A protein surface that mixes an exposed aromatic ring with basic and acidic patches poses a compound problem: a binder has to bury the nonpolar part while finding partners for the charges it covers. The target here, an NlpC/P60 family protein from an unclassified Bradyrhizobium (possibly a single domain of it), presented such a surface to a 73-residue helical minibinder. All structures and effects described are model predictions, and none was tested experimentally.

Target sequence: MRGLSRREFAFQRALTRLVGAPYRFGGRSRAGIDCSSLIVRGIRETLRVNVAKLPWMTADQLGKGYRGITQATHDPDSGCRCTLAFFDWDEDSIYEHAAIRLLDNSWMWASSSVGKVVRIDPSSEVIWRRQWREIEGALDGKRSALRVVDWSAVQAF

Starting binder sequence: MDELEDFIKELIRESKNPVHRRFLTSLLDFYKSGDLSEEEVLELLYYFMQFNGHSYSEEVREKFKEIRRKLRR

In the starting model, binder helices 2 and 3 and the loop between them surrounded target Phe9. Helix 3 also paired glutamates with target Arg6, Arg13 and Arg17, then ran on toward target Asp104 and Asp121. In each round, a script mutated the baseline, meaning the best design so far.

Round 1 changed Phe30 to Met, Leu36 to His and Asn52 to Gly, and the binder carrying them was predicted to bind far worse than the baseline. Phe30 in helix 2 and Leu36 in the loop had covered target Phe9, while Asn52 in helix 3 had hydrogen-bonded to target Asp104. The variant could not be placed reliably, so its contacts were unknown.

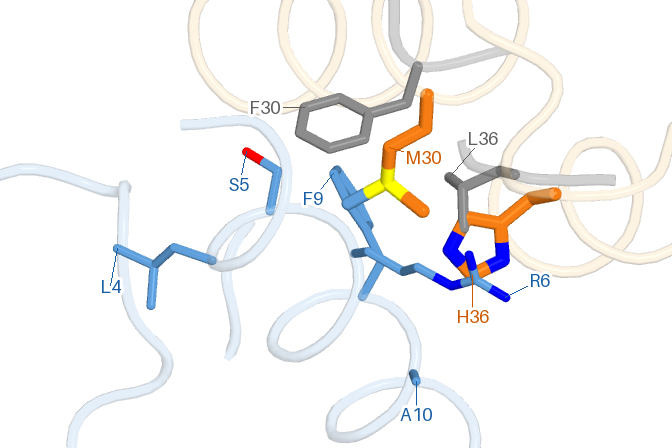
Binder Phe30 to Met and Leu36 to His near target Arg6 and Phe9, with old side chains gray, new ones orange and target residues blue. Each close-up shows one of several predicted models, with close polar atoms joined by dashes; the discussion ignores those that don't recur across predictions.

Checked in silico in round 2, Leu27 to Met, Phe30 to Leu, Glu40 to Asp and Tyr47 to Val looked like a downgrade. Met27 and Leu30 still touched target Phe9, but binder Leu36 no longer did. In helix 3, Asp40 bridged to target Arg13 without reaching Arg6, and Val47 kept target Thr16 but lost Arg17 and a backbone hydrogen bond to Arg119. Shorter side chains plausibly thinned the interface.

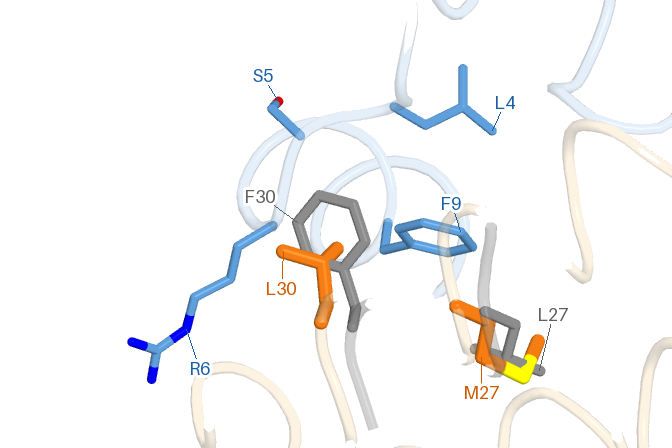
Binder Phe30 to Leu and Leu27 to Met beside target Leu4, Ser5, Arg6 and Phe9.

In round 3, the predicted effect of Phe30 to Glu, Leu44 to Ile, Tyr47 to Ala and Phe48 to Trp was a large reduction in binding. In helix 3, Leu44 had lain against target Phe9 and Arg13, and Phe48 against target Asp104. No dependable complex emerged. Burying a carboxylate beside target Phe9 may have been costly, although that mutation was not isolated.

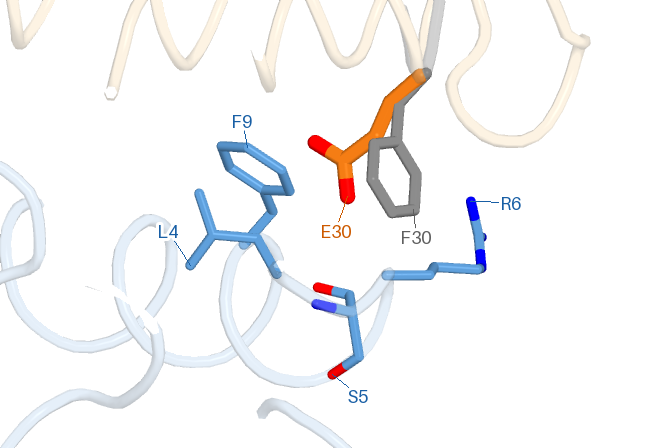
Binder Phe30 to Glu, overlaid on the earlier pose, with target Leu4, Ser5, Arg6 and Phe9.

Carrying Arg22 to Ile, Glu43 to Lys and Tyr47 to Phe, the round 4 binder was predicted to bind far worse, and its position on the target was uncertain. Glu43 in helix 3 had formed salt bridges with target Arg13 and Arg17. A lysine there would face like charges, making repulsion a likely contributor.

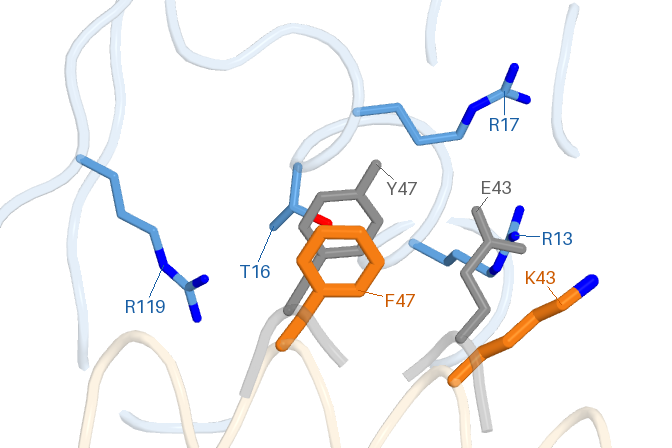
Binder Tyr47 to Phe and Glu43 to Lys near target Arg13, Thr16, Arg17 and Arg119.

Round 5 modelled Arg22 to Asn alone, and it appeared to be a downgrade. This helix 2 arginine had only grazed target Ser78, and asparagine made no lasting contact, perhaps because it was too short to reach that loop. Binder Glu40 also lost its packing against target Arg13.

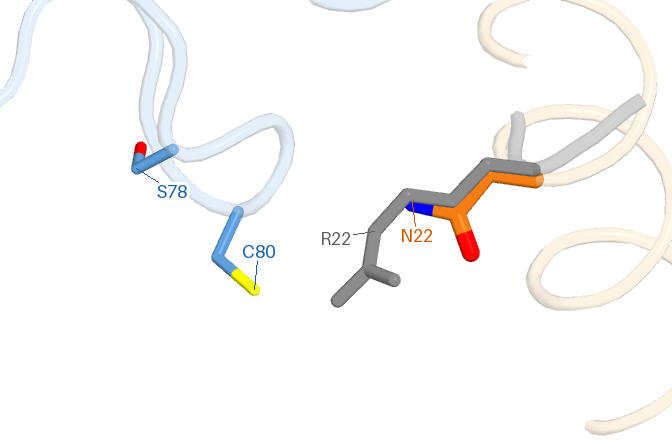
Binder Arg22 to Asn with target Ser78 and Cys80.

The computed effect of Leu27 to Ile, Asp35 to Gln and Leu44 to Tyr in round 6 was a large reduction in binding. Ile27 and the loop residue Gln35 preserved the earlier contacts, and Tyr44 added hydrogen bonds to the backbone of target Phe9 and Ala10. However, binder Leu36 left target Phe9, Glu40 stopped packing against target Arg13, and Tyr47 lost its bond to target Arg119. The bulky tyrosine may have gained its bonds at its neighbors' expense.

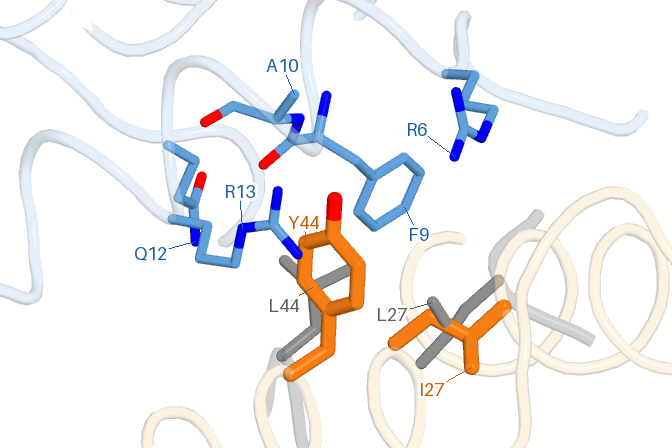
Binder Leu44 to Tyr and Leu27 to Ile around target Phe9, Ala10 and Arg13.

With Ser55 to Lys in round 7, the binder was predicted to bind better and became the new baseline. The helix 3 serine had made no persistent contact, whereas lysine formed a salt bridge with target Asp121. Binder His20 also came to rest against target Asp104. A long, positive side chain apparently recruited an acid that serine could not engage.

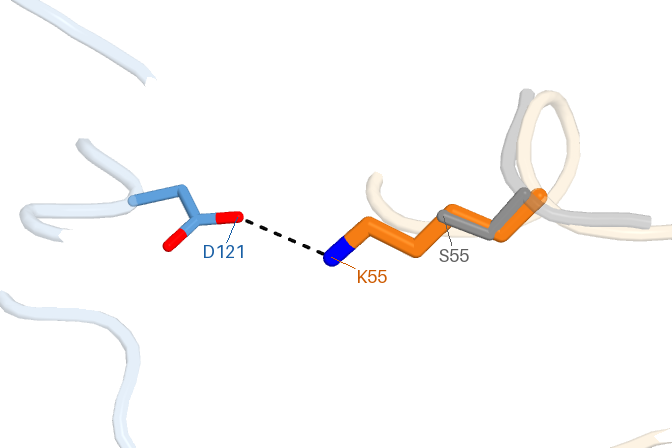
Binder Ser55 to Lys with target Asp121.

Checked in silico in round 8, Arg22 to Gln, Ser26 to Met and Phe30 to Leu looked like an upgrade, and these helix 2 mutations were carried forward. Gln22 replaced glancing contacts with hydrogen bonds to the backbone of target Ser78 and Gly79; its extra methylene may have supplied the reach that asparagine lacked. Met26 and Leu30 gave up target Met1 and Leu4, respectively, but stayed on Phe9, whose ring suits nonpolar neighbors. Binder Phe23 also gained contact with target Asp104, and binder Ser33 with target Arg2. No single mutation could be credited.

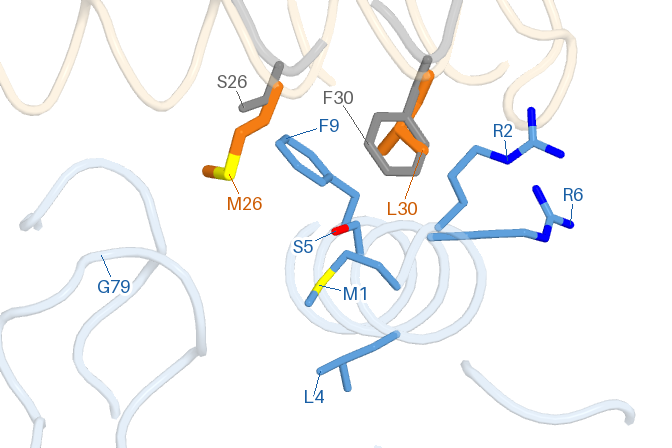
Binder Phe30 to Leu and Ser26 to Met near target Met1, Leu4, Arg6 and Phe9.

In round 9, the predicted effect of Tyr47 to Ser on binding was neutral, and the baseline was kept. Serine gave up the ring's packing against target Thr16 and Arg17 but still hydrogen-bonded to target Arg119. The ring therefore seemed dispensable, and its removal alone was unlikely to explain rounds 2 and 3.

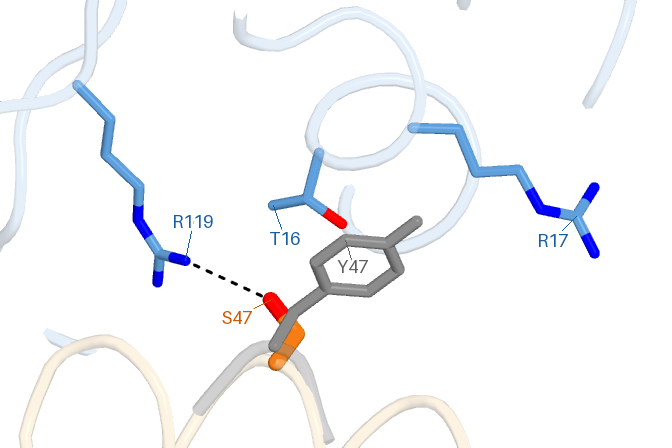
Binder Tyr47 to Ser with target Thr16, Arg17 and Arg119.

Carrying Gln22 to Met, Phe23 to Pro, Glu40 to Arg and Leu44 to Ile, the round 10 binder was expected to bind far worse and had no well-defined placement. Phe23 had spanned target Phe9, Leu103 and Asp104, and proline could both remove that cover and distort helix 2. Methionine lacked the amide with which Gln22 had bonded, and Arg40 would confront target Arg6 and Arg13. Any of these could have contributed.

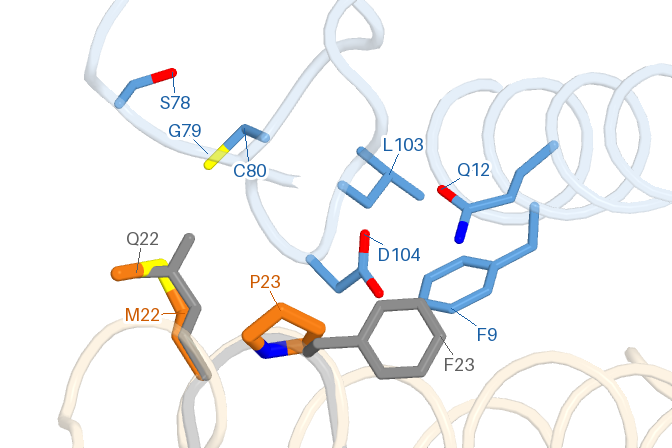
Binder Phe23 to Pro and Gln22 to Met, overlaid on the earlier pose, with target Phe9, Ser78, Gly79, Leu103 and Asp104.

Round 11 modelled Glu40 to Phe, Glu43 to Tyr, Leu44 to Phe and Lys55 to Arg, which looked like a severe downgrade. The model gave no trustworthy arrangement. Arg55 kept a positive charge for target Asp121, but aromatic rings could not reproduce the glutamates' salt bridges to the target arginines, and Phe44 may have crowded target Phe9.

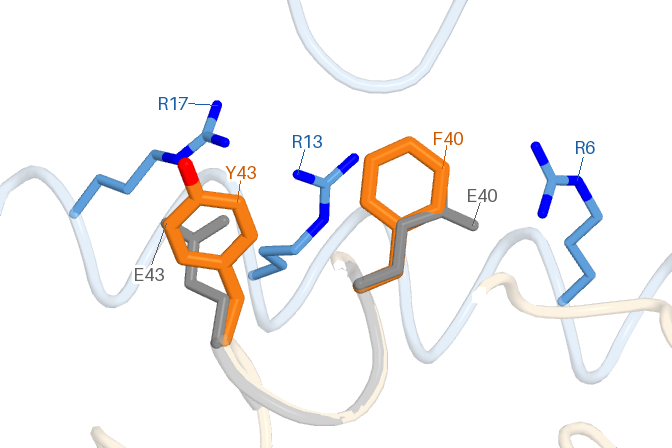
Binder Glu40 to Phe and Glu43 to Tyr, overlaid on the earlier pose, with target Arg6, Arg13 and Arg17.

In round 12, the computed effect of Glu40 to Ala, Leu44 to Gly, Tyr47 to Met and Lys55 to Ala was a large reduction in binding, with the new contacts unresolved. The alanines removed the charges that had paired with target Arg6, Arg13 and Asp121. Glycine offered no side chain to target Phe9 and may also have loosened helix 3.

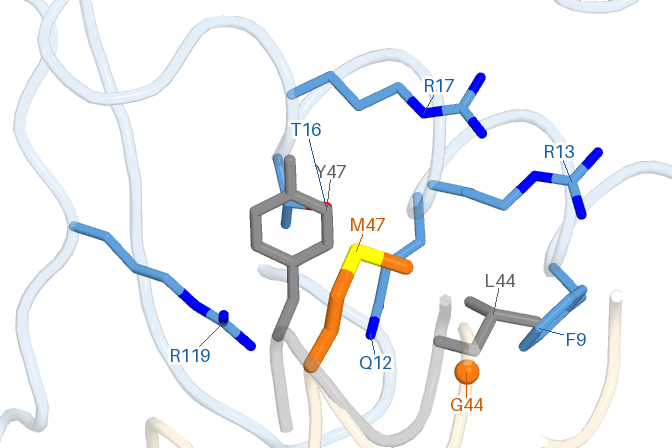
Binder Tyr47 to Met and Leu44 to Gly near target Phe9, Arg13, Thr16 and Arg119.

With only Glu43 to Ala, the round 13 binder was predicted to bind far worse. Alanine could not maintain the salt bridges to target Arg13 and Arg17, and the complex was no longer modelled with confidence. This isolated mutation pointed to Glu43 as an anchor and suggested that its loss had mattered in rounds 4 and 11.

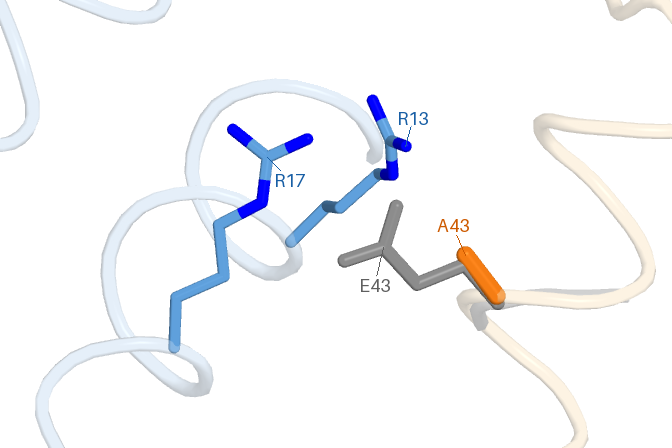
Binder Glu43 to Ala with target Arg13 and Arg17.

Checked in silico in round 14, Leu27 to Met, Asp35 to Glu, Tyr47 to Val and Val60 to Leu looked like a major downgrade. Met27 only brushed target Phe9, the salt bridge from position 35 moved from target Arg2 to Arg6, and Val47 leaned on target Arg119 without the backbone hydrogen bond. Position 60, in helix 4, remained outside the interface. The whole binder shifted, gaining contacts near the target's N terminus while its Val19 and His20 left target Asp104, so the cost was probably distributed.

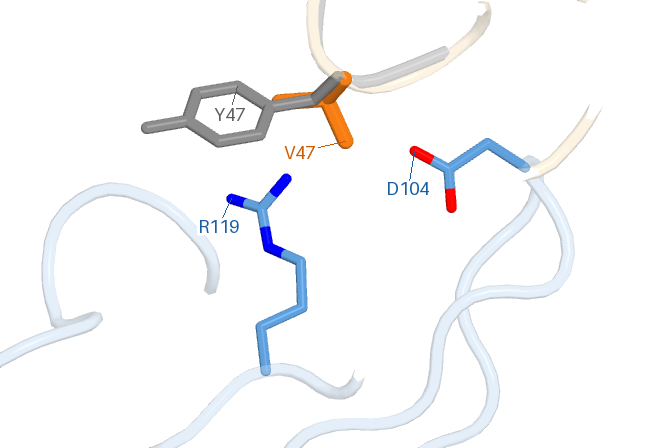
Binder Tyr47 to Val with target Asp104 and Arg119, the old binder overlaid on the new pose.

The predicted effect of Asn52 to His in round 15 was neutral, leaving the baseline unchanged. Histidine preserved the hydrogen bond to target Asp104 and added packing against target Asp121, while binder Gln22 lost its bond to target Gly79. The gain and loss may have offset each other.

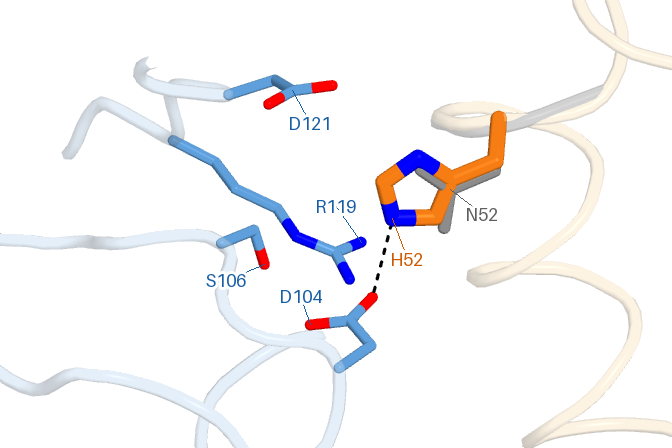
Binder Asn52 to His near target Asp104, Ser106, Arg119 and Asp121.

Carrying Leu27 to Arg, Glu40 to Asp and Tyr47 to Trp, the round 16 binder was predicted to bind far worse and found no convincing position. Arginine put a charge where leucine had covered target Phe9, aspartate had missed target Arg6 in round 2, and tryptophan added bulk near target Thr16 and Arg17. Each was a plausible liability.

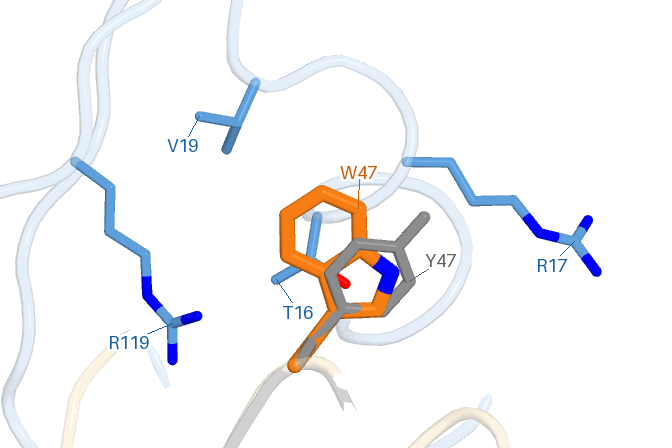
Binder Tyr47 to Trp, overlaid on the earlier pose, with target Thr16, Arg17 and Arg119.

Round 17 modelled binder Arg13 to Glu, Tyr47 to Ser, Phe51 to Leu and Asn52 to His; the set looked like an upgrade and became the baseline. Ser47 retained target Thr16 and the backbone bond to Arg119. Further along helix 3, Leu51 lost target Ser106 but kept Arg119, Ile120 and Asp121, and His52 again engaged target Asp104 and Asp121. Binder Asp35 and Leu44 gained packing against target Arg6 and Gln12, respectively. Position 13, in helix 1, had no stable contact before or after. Since Ser47 and His52 had each been neutral alone, the gain may have come from the other mutations or from the combination; the contacts did not settle which.

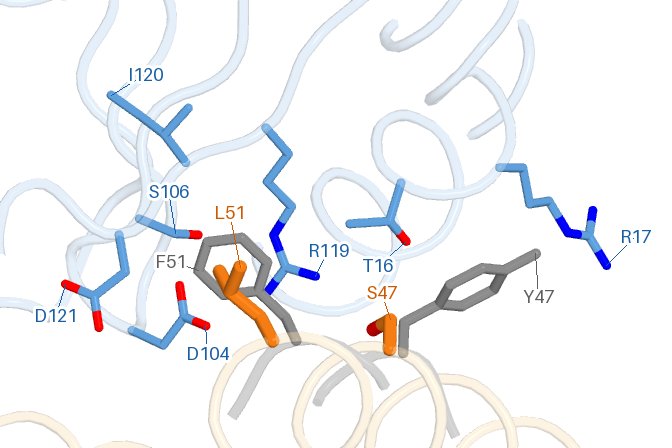
Binder Phe51 to Leu and Tyr47 to Ser near target Thr16, Ser106, Arg119, Ile120 and Asp121.

In round 18, the computed effect of Met26 to Thr, Leu30 to Arg and Asp35 to Lys was a large reduction in binding, and no reliable geometry was obtained. Met26 and Leu30 had enclosed target Phe9, and Asp35 had rested on target Arg6. The mutations probably reduced nonpolar cover while bringing positive charges close to target Arg2 and Arg6.

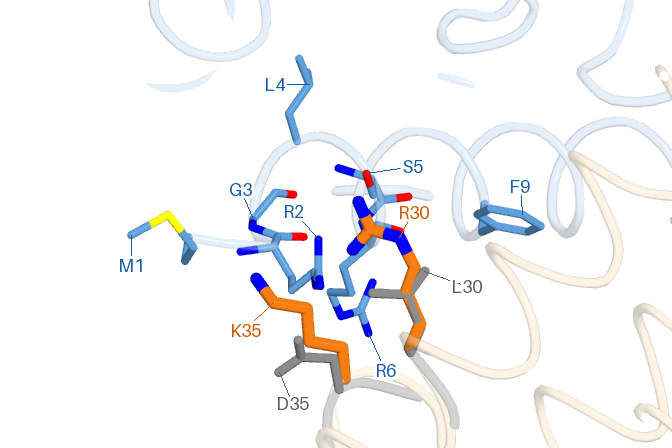
Binder Leu30 to Arg and Asp35 to Lys, overlaid on the earlier pose, with target Arg2, Arg6 and Phe9.

The best design was that of round 17, which had a confidently modelled interface and was predicted to bind far better than the start. It combined Arg13 to Glu, Arg22 to Gln, Ser26 to Met, Phe30 to Leu, Tyr47 to Ser, Phe51 to Leu, Asn52 to His and Ser55 to Lys.

Final binder sequence: MDELEDFIKELIEESKNPVHRQFLTMLLDLYKSGDLSEEEVLELLYSFMQLHGHKYSEEVREKFKEIRRKLRR

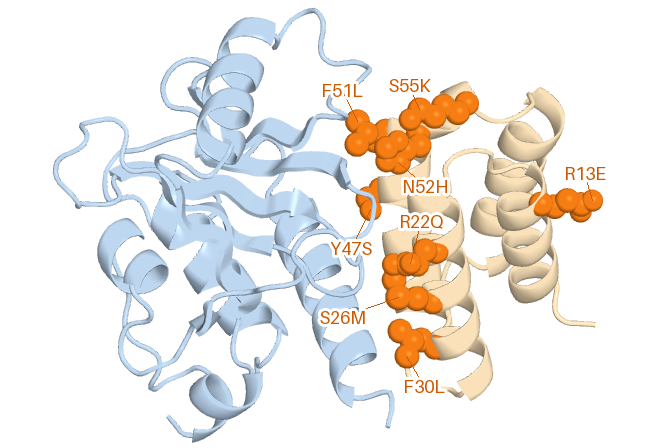
The final complex, with the target pale blue, the binder pale orange and side chains that differ from the start as orange spheres.

Overall, the predictions favored a nonpolar collar around target Phe9, built from binder Phe23, Met26, Leu27, Leu30, Leu36 and Leu44, next to glutamates at positions 40 and 43 for target Arg6, Arg13 and Arg17. At the edges they favored lysine at 55 for target Asp121, glutamine at 22 for the backbone of target Ser78 and Gly79, and asparagine or histidine at 52 for target Asp104. Binder positions 30, 47 and 51 did not need aromatic rings, with leucine, serine and leucine serving there. The clearest things to avoid, each shown by a lone mutation, were removing the acid at 43 and shortening residue 22 to asparagine. Combined mutations argued less directly against charges or proline in the collar, aromatic bulk or glycine at 44, shortening Glu40, and positive side chains facing the target's arginine-rich helix.